The starting design was a 73-residue minibinder with two helices, modelled against a putative pre-16S rRNA nuclease from an Omnitrophica bacterium. All structures and effects on binding here were computed, so they are plausible estimates rather than measurements.

Target sequence: MSAKSGRILALDVGTKRVGVAFSDPLGLSAQPGPTLARRPSAPFYERLASLIAEKEIETVVVGLPIGQEGQRSGISHEAVQALLLECRKRFPEVEWTTCDERYTSIEASEILLAAPKKRRAEKGLRDQIAAQLILERYLHERPPSKEQP

Starting binder: NKELIRMAEDLIKNKKDNVKRMEKEVKRMFKEGKSAEEIDAAHKLEMDAFLAKVMYERALPRALRYIAALKAQ

This is the structural model for those sequences.
């Protein structure tokens, strides 16, 4: 029986890149993680396995694209579901769940407008922030741990 | 729960201080003529510090409201 206070990892899955975020040790906020290449698949799953082991991840939240008027998701709902199926097979001890990712792209752009200017245009940064926003949404919808320090 | 509130506020303060420290470090590296690679690495750290701070700031009101609700039980 695994501990309930394990870290949470979130993924923003795109066709080319996957943004990653981690919960802080208190389960309070989303910390920035790397951006991973989606292809080739074998290295992607190896990096994901390493992150899961290193951070002792017990739950992974995957952003679920819901068709958005006037925006491209970049990846289909079916492709995300296929990824989830493979992840559950490879990491059976990890809880795999989803979170609505609508409007995270717009909100990520707003955060970037306030960010240090030098790196605003770097590829993968929006994916990283989107993963943080997915994780934030997940944390917002669940109560903090009831365990006392 | 007062300890948890204090810990959350301390974490946010530490993140704000870290952003300021990274900003100063980048400026210092320019003044000292450090290599482009060193300055680029510092900019990456500055961005990560900023993003961590933003997310802690966004989380603080929710955490405080939730702890207060638990105390009212």
């Amino acid at each position: 029986m695994s501990a309930k206070s394990g870290r949470i990892l979130a993924l923003d899955v795109g066709t080319k890149r996957v943004g990653v975020a981690f919960s802080d040790p208190l389960g309070l906020s989303a910390q920035p993680g790397p951006t991973l290449a989606r292809r080739p698949s074998a290295p992607f799953y190896e990096r994901l396995a390493s992150l899961i082991a290193e951070k002792e991840i017990e739950t992974v939240v995957v952003g679920l694209p819901i068709g958005q008027e006037g925006q491209r998701s970049g990846i289909s709902h079916e492709a995300v579901q296929a990824l989830l199926l493979e992840c559950r097979k490879r990491f059976p001890e990890v809880e795999w769940t989803t979170c609505d990712e609508r409007y995270t792209s717009i909100e990520a752009s707003e955060i970037l407008l306030a960010a240090p200017k030098k790196r605003r245009a770097e590829k993968g940064l929006r994916d990283q922030i989107a993963a943080q926003l997915i994780l934030e949404r997940y944390l917002h919808e669940r109560p903090p741990s009831k365990e006392q320090p | 729960n007062k300890e948890l509130i204090r810990m959350a506020e301390d974490l946010i303060k530490n993140k704000k201080d870290n952003v300021k420290r990274m900003e100063k470090e980048v400026k210092r590296m320019f003044k000292e003529g450090k290599s482009a690679e060193e300055i680029d690495a510092a900019h990456k750290l500055e961005m990560d510090a900023f993003l961590a701070k933003v997310m802690y700031e966004r989380a603080l009101p929710r955490a405080l409201r939730y702890i207060a609700a638990l105390k009212a039980q």

Helix 2 made nearly the whole interface. At one end, binder Asp40, His43 and Lys44 met the basic target loop carrying Lys118 and Arg119. In the middle, binder Met47, Phe50, Leu51 and Val54 covered a nonpolar surface including target Ile111, Ala115, Pro116, Leu125 and Ile129. Further along, binder Arg58 formed salt bridges with target Glu107 and Glu136. From helix 1, Leu11 rested on target Leu26.

Each mutant was made from the working design, the best one up to that point, and compared with it.

## Mutant 1: Met55Phe

Met55Phe left predicted binding about the same and was not kept. The methionine, on helix 2, lay against target Ala30, Gln132 and Glu136. The larger ring retained these neighbours and reached Ile111 and Leu133, while binder Glu46 lost touch with target Pro116. In this setting the added nonpolar contact brought no net benefit.

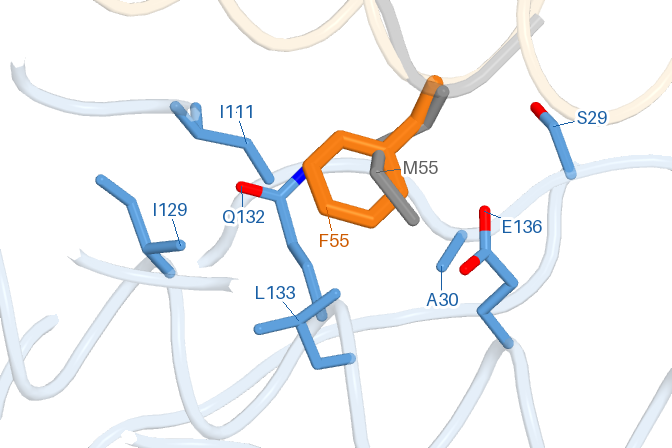
Binder Met55Phe, with the old side chain in gray, the new one in orange and target residues, including Ala30, Ile111, Gln132, Leu133 and Glu136, in blue. Here and below, any dashes link polar atoms that lie close in one sampled model; only those that persist from model to model count as bonds in the text.

## Mutant 2: Glu23Lys

Glu23Lys was level with the working design by the score. Neither side chain at this helix 1 position made a lasting contact with the target, which probably explains why even a charge reversal mattered little.

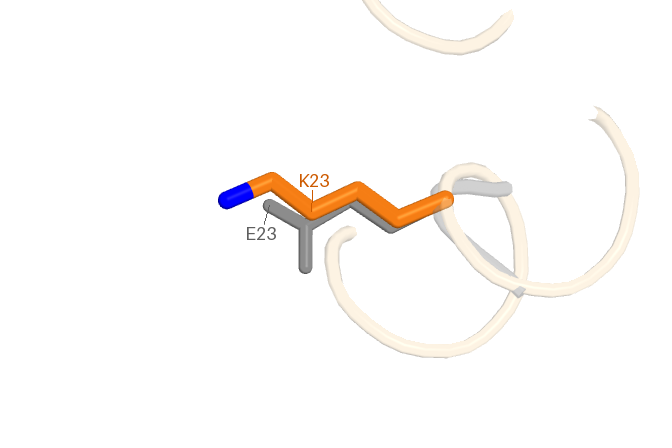
Binder Glu23Lys, with no target residue near enough to show.

## Mutant 3: Arg62His

With Arg62His, predicted binding was essentially unchanged. The arginine, late in helix 2, hydrogen-bonded to the backbone of target Leu139 and leaned on Leu139 and His140. The shorter histidine gave up Leu139 but hydrogen-bonded to His140, and binder Tyr66 gained a bond to the backbone of target Ser145. The exchange appeared roughly even, and Arg62 stayed.

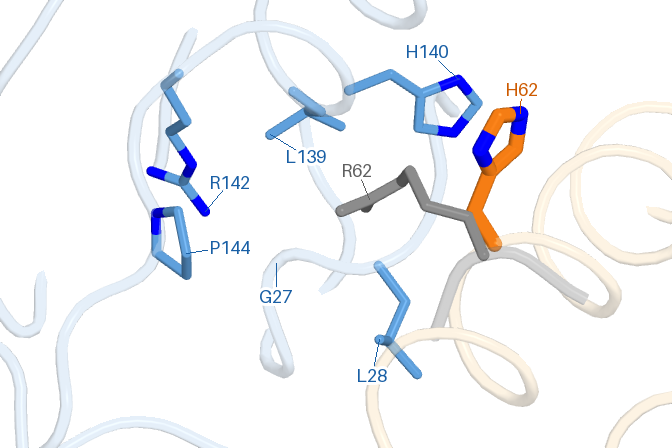
Binder Arg62His near target Leu28, Leu139, His140 and Arg142.

## Mutant 4: His43Gln

The His43Gln mutant was predicted to bind about as tightly as the working design and was set aside. On helix 2, both side chains lay against target Lys118 and Arg119. Replacing a mostly neutral polar residue with a neutral amide apparently offered these positive charges nothing new.

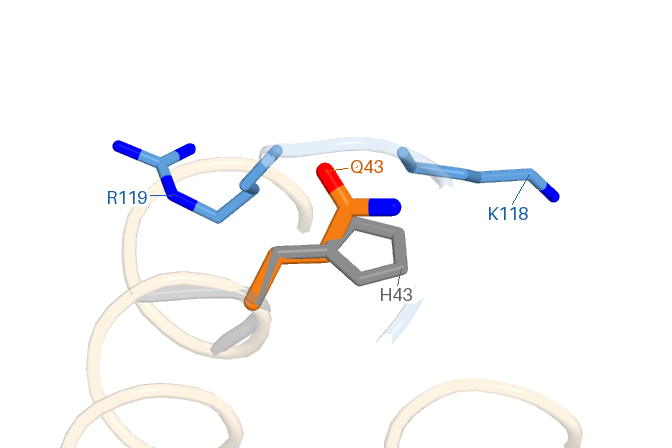
Binder His43Gln beside target Lys118 and Arg119.

## Mutant 5: Tyr66Val

Tyr66Val made no appreciable difference to predicted binding. The tyrosine, toward the end of helix 2, only grazed target Pro144 and Lys146, and the smaller valine had no persistent partner. There was presumably little to lose here, and the working design stood.

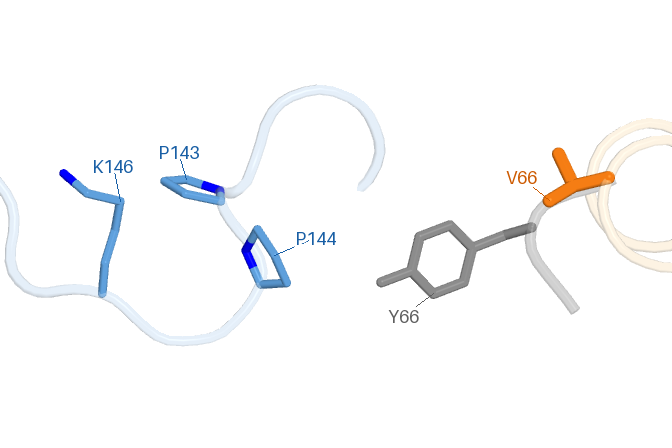
Binder Tyr66Val with target Pro143, Pro144 and Lys146.

## Mutant 6: His43Asp

His43Asp was predicted to bind far more tightly and became the working design. Like histidine, aspartate sat against target Lys118 and Arg119, but it also formed a salt bridge with Lys118. A carboxylate one helical turn from binder Asp40 plausibly completed an acidic patch facing the basic loop, which neutral glutamine could not do.

Contacts changed elsewhere too. On helix 1, Leu11 reached target Leu28 and Lys15 hydrogen-bonded to target Ser29, while binder Met55 on helix 2 lost target Glu136. The gain may therefore have reflected the seating of both helices as well as the local charge pair.

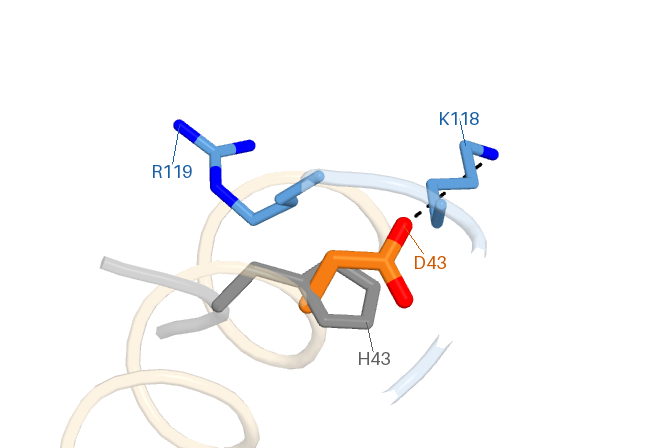
Binder His43Asp beside target Lys118 and Arg119.

## Mutant 7: Glu9Gln

Predicted binding held steady with Glu9Gln, which was not carried forward. This helix 1 residue had no stable target contact as either acid or amide, so its charge seemed unimportant to the interface.

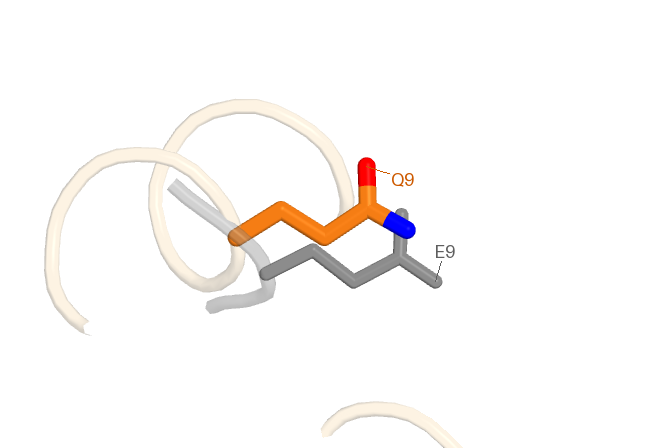
Binder Glu9Gln, with no target residue within drawing range.

## Mutant 8: Val54Arg

Val54Arg was neither superior nor inferior by the score. Valine, midway along helix 2, touched target Ile111, and so did arginine. The aliphatic stem of arginine can stand in for a small nonpolar side chain, which may explain the tolerance, but its charged tip gained no salt bridge. Val54 was retained.

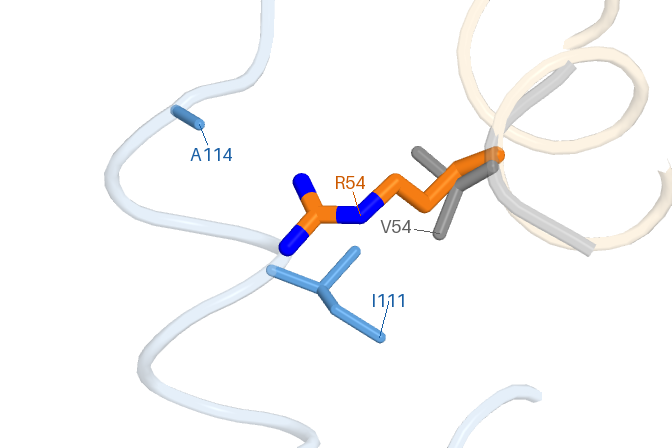
Binder Val54Arg next to target Ile111 and Ala114.

## Mutant 9: Asp43Glu

Predicted binding was far weaker with Asp43Glu, and aspartate stayed. Glutamate has the same charge but an extra methylene. It lost target Lys118 entirely and formed a salt bridge with Arg119 instead.

The binder also moved on the target. Its Asp48 gained target Pro32 and its Met55 gained Ala30 and Glu136, but on helix 1, Met7 came off target Leu26 and Leu11 came off Asp24 and Leu28. Negative charge alone was evidently insufficient. The shorter acid probably suited a placement in which helix 1 could also engage.

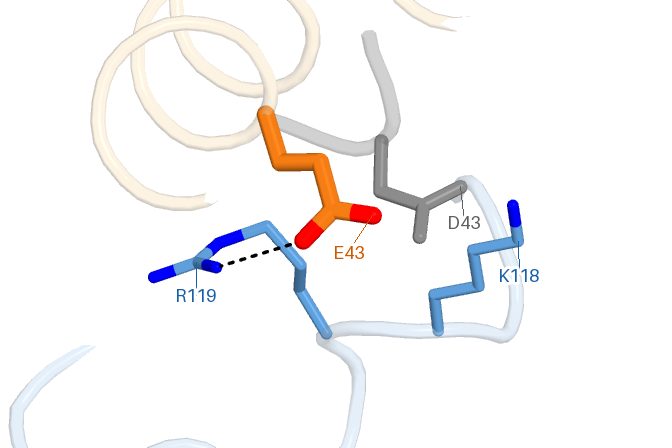
Binder Asp43Glu with target Lys118 and Arg119.

## Mutant 10: Tyr66Ile

Tyr66Ile gave comparable predicted binding and was not adopted. In the working design the tyrosine now lay on target Leu28 and Pro144, whereas isoleucine held only Leu28. Binder Leu11 traded target Leu28 for Leu26, Met55 gained target Leu133, and Asp43 lost target Arg119. Binder Arg62 left target Leu28 and came near the like charge of target Arg142. These scattered changes seemed to add up to little.

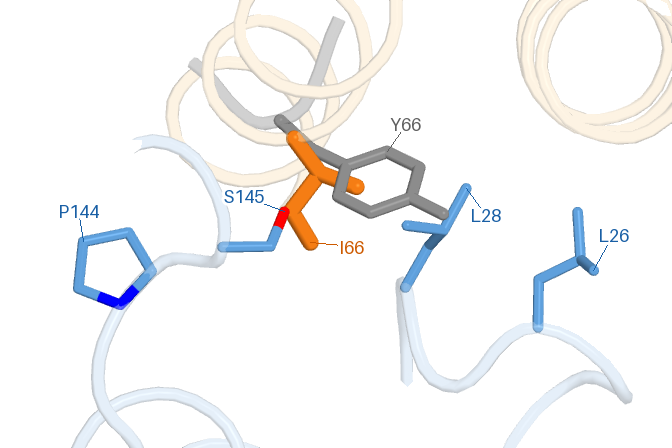
Binder Tyr66Ile among target Leu26, Leu28, Pro144 and Ser145.

## Mutant 11: Asn1Glu

Asn1Glu was far inferior by the score and was discarded. Neither residue, in the loop at the binder's N-terminus, contacted the target consistently, yet the binder settled differently. Its Leu11 lost target Asp24 and Leu28, and its Lys15 lost the hydrogen bond to target Ser29. Binder Asp48 gained target Pro32 and a hydrogen bond to Gln128, and binder Met55 gained target Ala30.

The retreat of helix 1 resembled that with Asp43Glu, but the contacts did not explain why this mutation caused it.

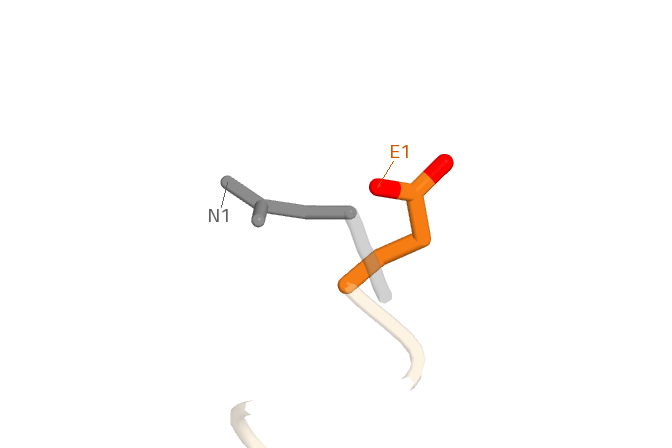
Binder Asn1Glu, with the old binder superimposed on the new pose and no target residue close enough to draw.

## Mutant 12: Glu3Lys

Glu3Lys did not noticeably alter predicted binding. The glutamate, early in helix 1, had no regular partner, while the longer lysine reached target Gln148. That residue lies in the target's probably flexible C-terminal tail, where an added touch may be worth little. Glu3 remained.

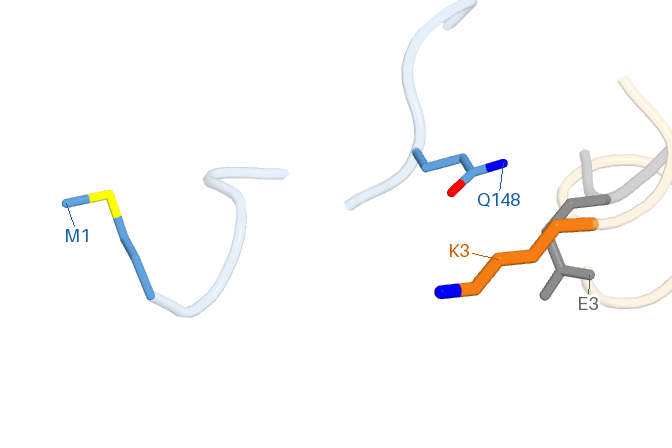
Binder Glu3Lys with target Met1 and Gln148.

## Mutant 13: Met55Phe with Asp43 present

Met55Phe, this time in the design carrying Asp43, was predicted to bind more tightly and joined the working design. Here the methionine touched only target Gln132. Phenylalanine spread across Ile129, Gln132, Leu133 and Glu136 on the same target helix, and binder Tyr66 gained contact with target Ser145.

The broad ring likely covered nonpolar surface that methionine left unused. The same mutation had been neutral in the starting design, where methionine was more fully engaged, so its value appeared to depend on the arrangement that came with Asp43.

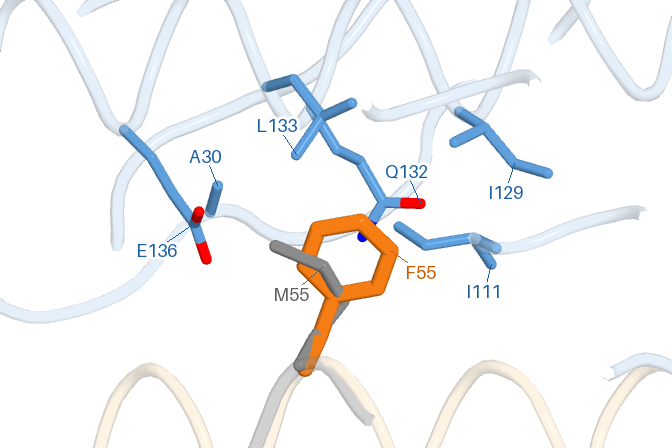
Binder Met55Phe with target residues including Ile129, Gln132, Leu133 and Glu136.

## Mutant 14: Glu3Thr

The score did not separate Glu3Thr from the working design, which stayed as it was. By now the glutamate touched target Gln148, and threonine did the same. Together with the lysine result, this suggested little preference for charge or length at this position.

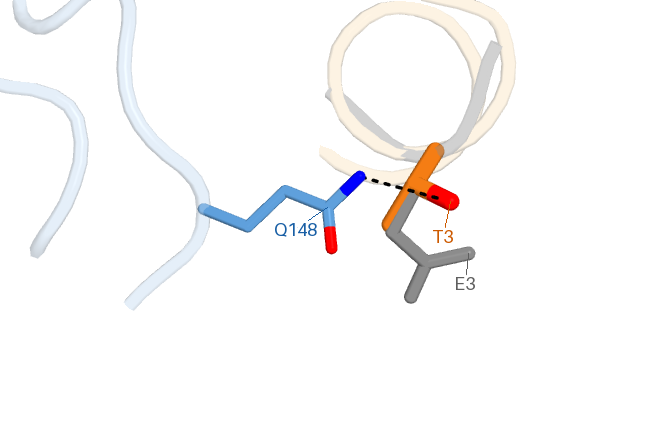
Binder Glu3Thr next to target Gln148.

## Mutant 15: Asp43Glu with Phe55 present

Asp43Glu, made alongside Phe55, was predicted to bind far more weakly and was rejected. In this working design aspartate lay against target Lys118 and Arg119, although without a salt bridge. Glutamate again abandoned Lys118 and paired with Arg119.

Binder Asp48 gained a hydrogen bond to target Gln128, and Phe55 gained target Ala30 and a backbone hydrogen bond with Ser29. Meanwhile binder Leu4 lost target Lys146 and Gln148, and Leu11 lost target Asp24. Since the mutant gained a salt bridge and still fared badly, contact with Lys118 and the placement of helix 1 seemed more important than an ion pair as such.

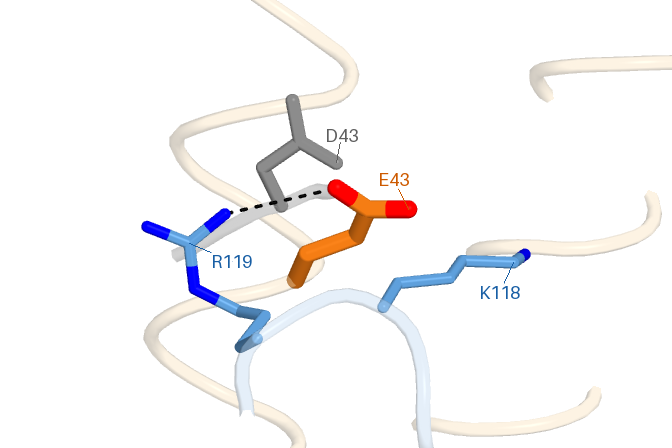
Binder Asp43Glu near target Lys118 and Arg119, with the old binder superimposed on the new pose.

## Mutant 16: Arg58Asn

Arg58Asn left predicted binding much as it was and was not kept. On helix 2, arginine formed salt bridges with target Glu107 and Glu136. Asparagine lost these but stayed against Glu136 and hydrogen-bonded to it, while binder Leu4 lost target Gln148. Salt bridges often net little when water competes for the charges, which may be why a neutral donor sufficed.

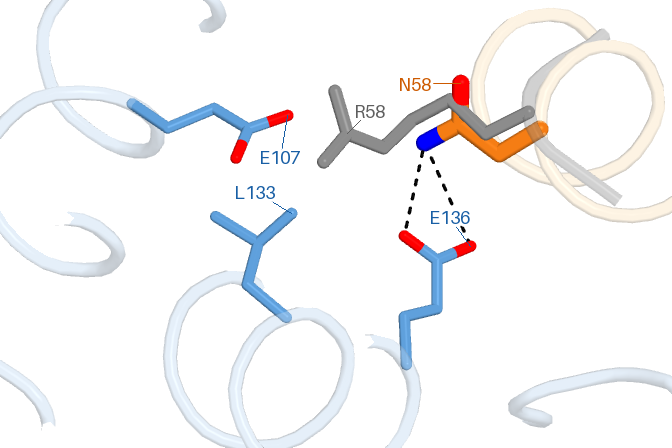
Binder Arg58Asn with target Glu107, Leu133 and Glu136.

## The final design and what the target favored

The best design overall was His43Asp/Met55Phe, whose predicted binding was far stronger than that of the starting design, with a confidently modelled interface.

Final binder: NKELIRMAEDLIKNKKDNVKRMEKEVKRMFKEGKSAEEIDAADKLEMDAFLAKVFYERALPRALRYIAALKAQ

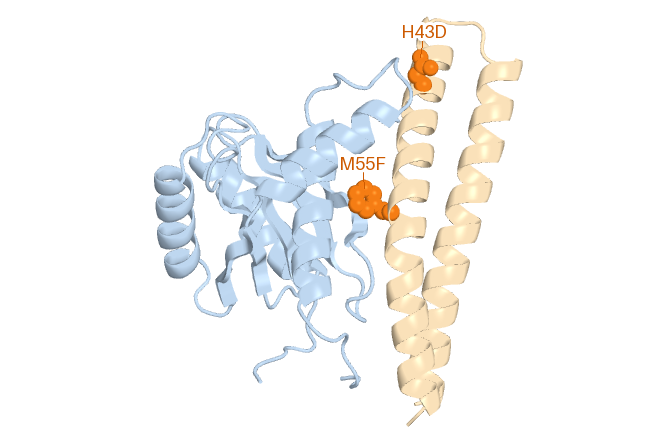
The whole final complex, with the target in pale blue, the binder in pale orange and the side chains of binder Asp43 and Phe55 as orange spheres.

The predictions favored a long helix with a nonpolar middle and polar flanks. Binder Met47, Phe50 and Leu51 covered the surface formed by target Ala114, Ala115, Pro116, Leu125 and Ile129, although they were never varied. Beside them, phenylalanine was preferred to methionine at binder position 55, against target Ile129 and Leu133, but only once Asp43 was present. Facing target Lys118 and Arg119, binder position 43 did best with a short acid, next to the salt bridge from binder Asp40. Histidine, glutamine and glutamate all fell well short of aspartate.

Other binder positions were more permissive in the designs where they were tested. Position 54 accepted valine or arginine against target Ile111, position 58 accepted a charged or neutral hydrogen-bond donor toward target Glu136, and position 62 accepted arginine or histidine. Positions 3, 9, 23 and 66 tolerated every replacement tried.

The predictions argued against glutamate at binder position 43 and, for unclear reasons, at position 1. Each large loss came with helix 1 giving up contacts on the target loop from Asp24 to Leu28, even as helix 2 gained others. The favored binder thus kept its Met7 and Leu11 on that loop while its Asp43 stayed against both basic residues.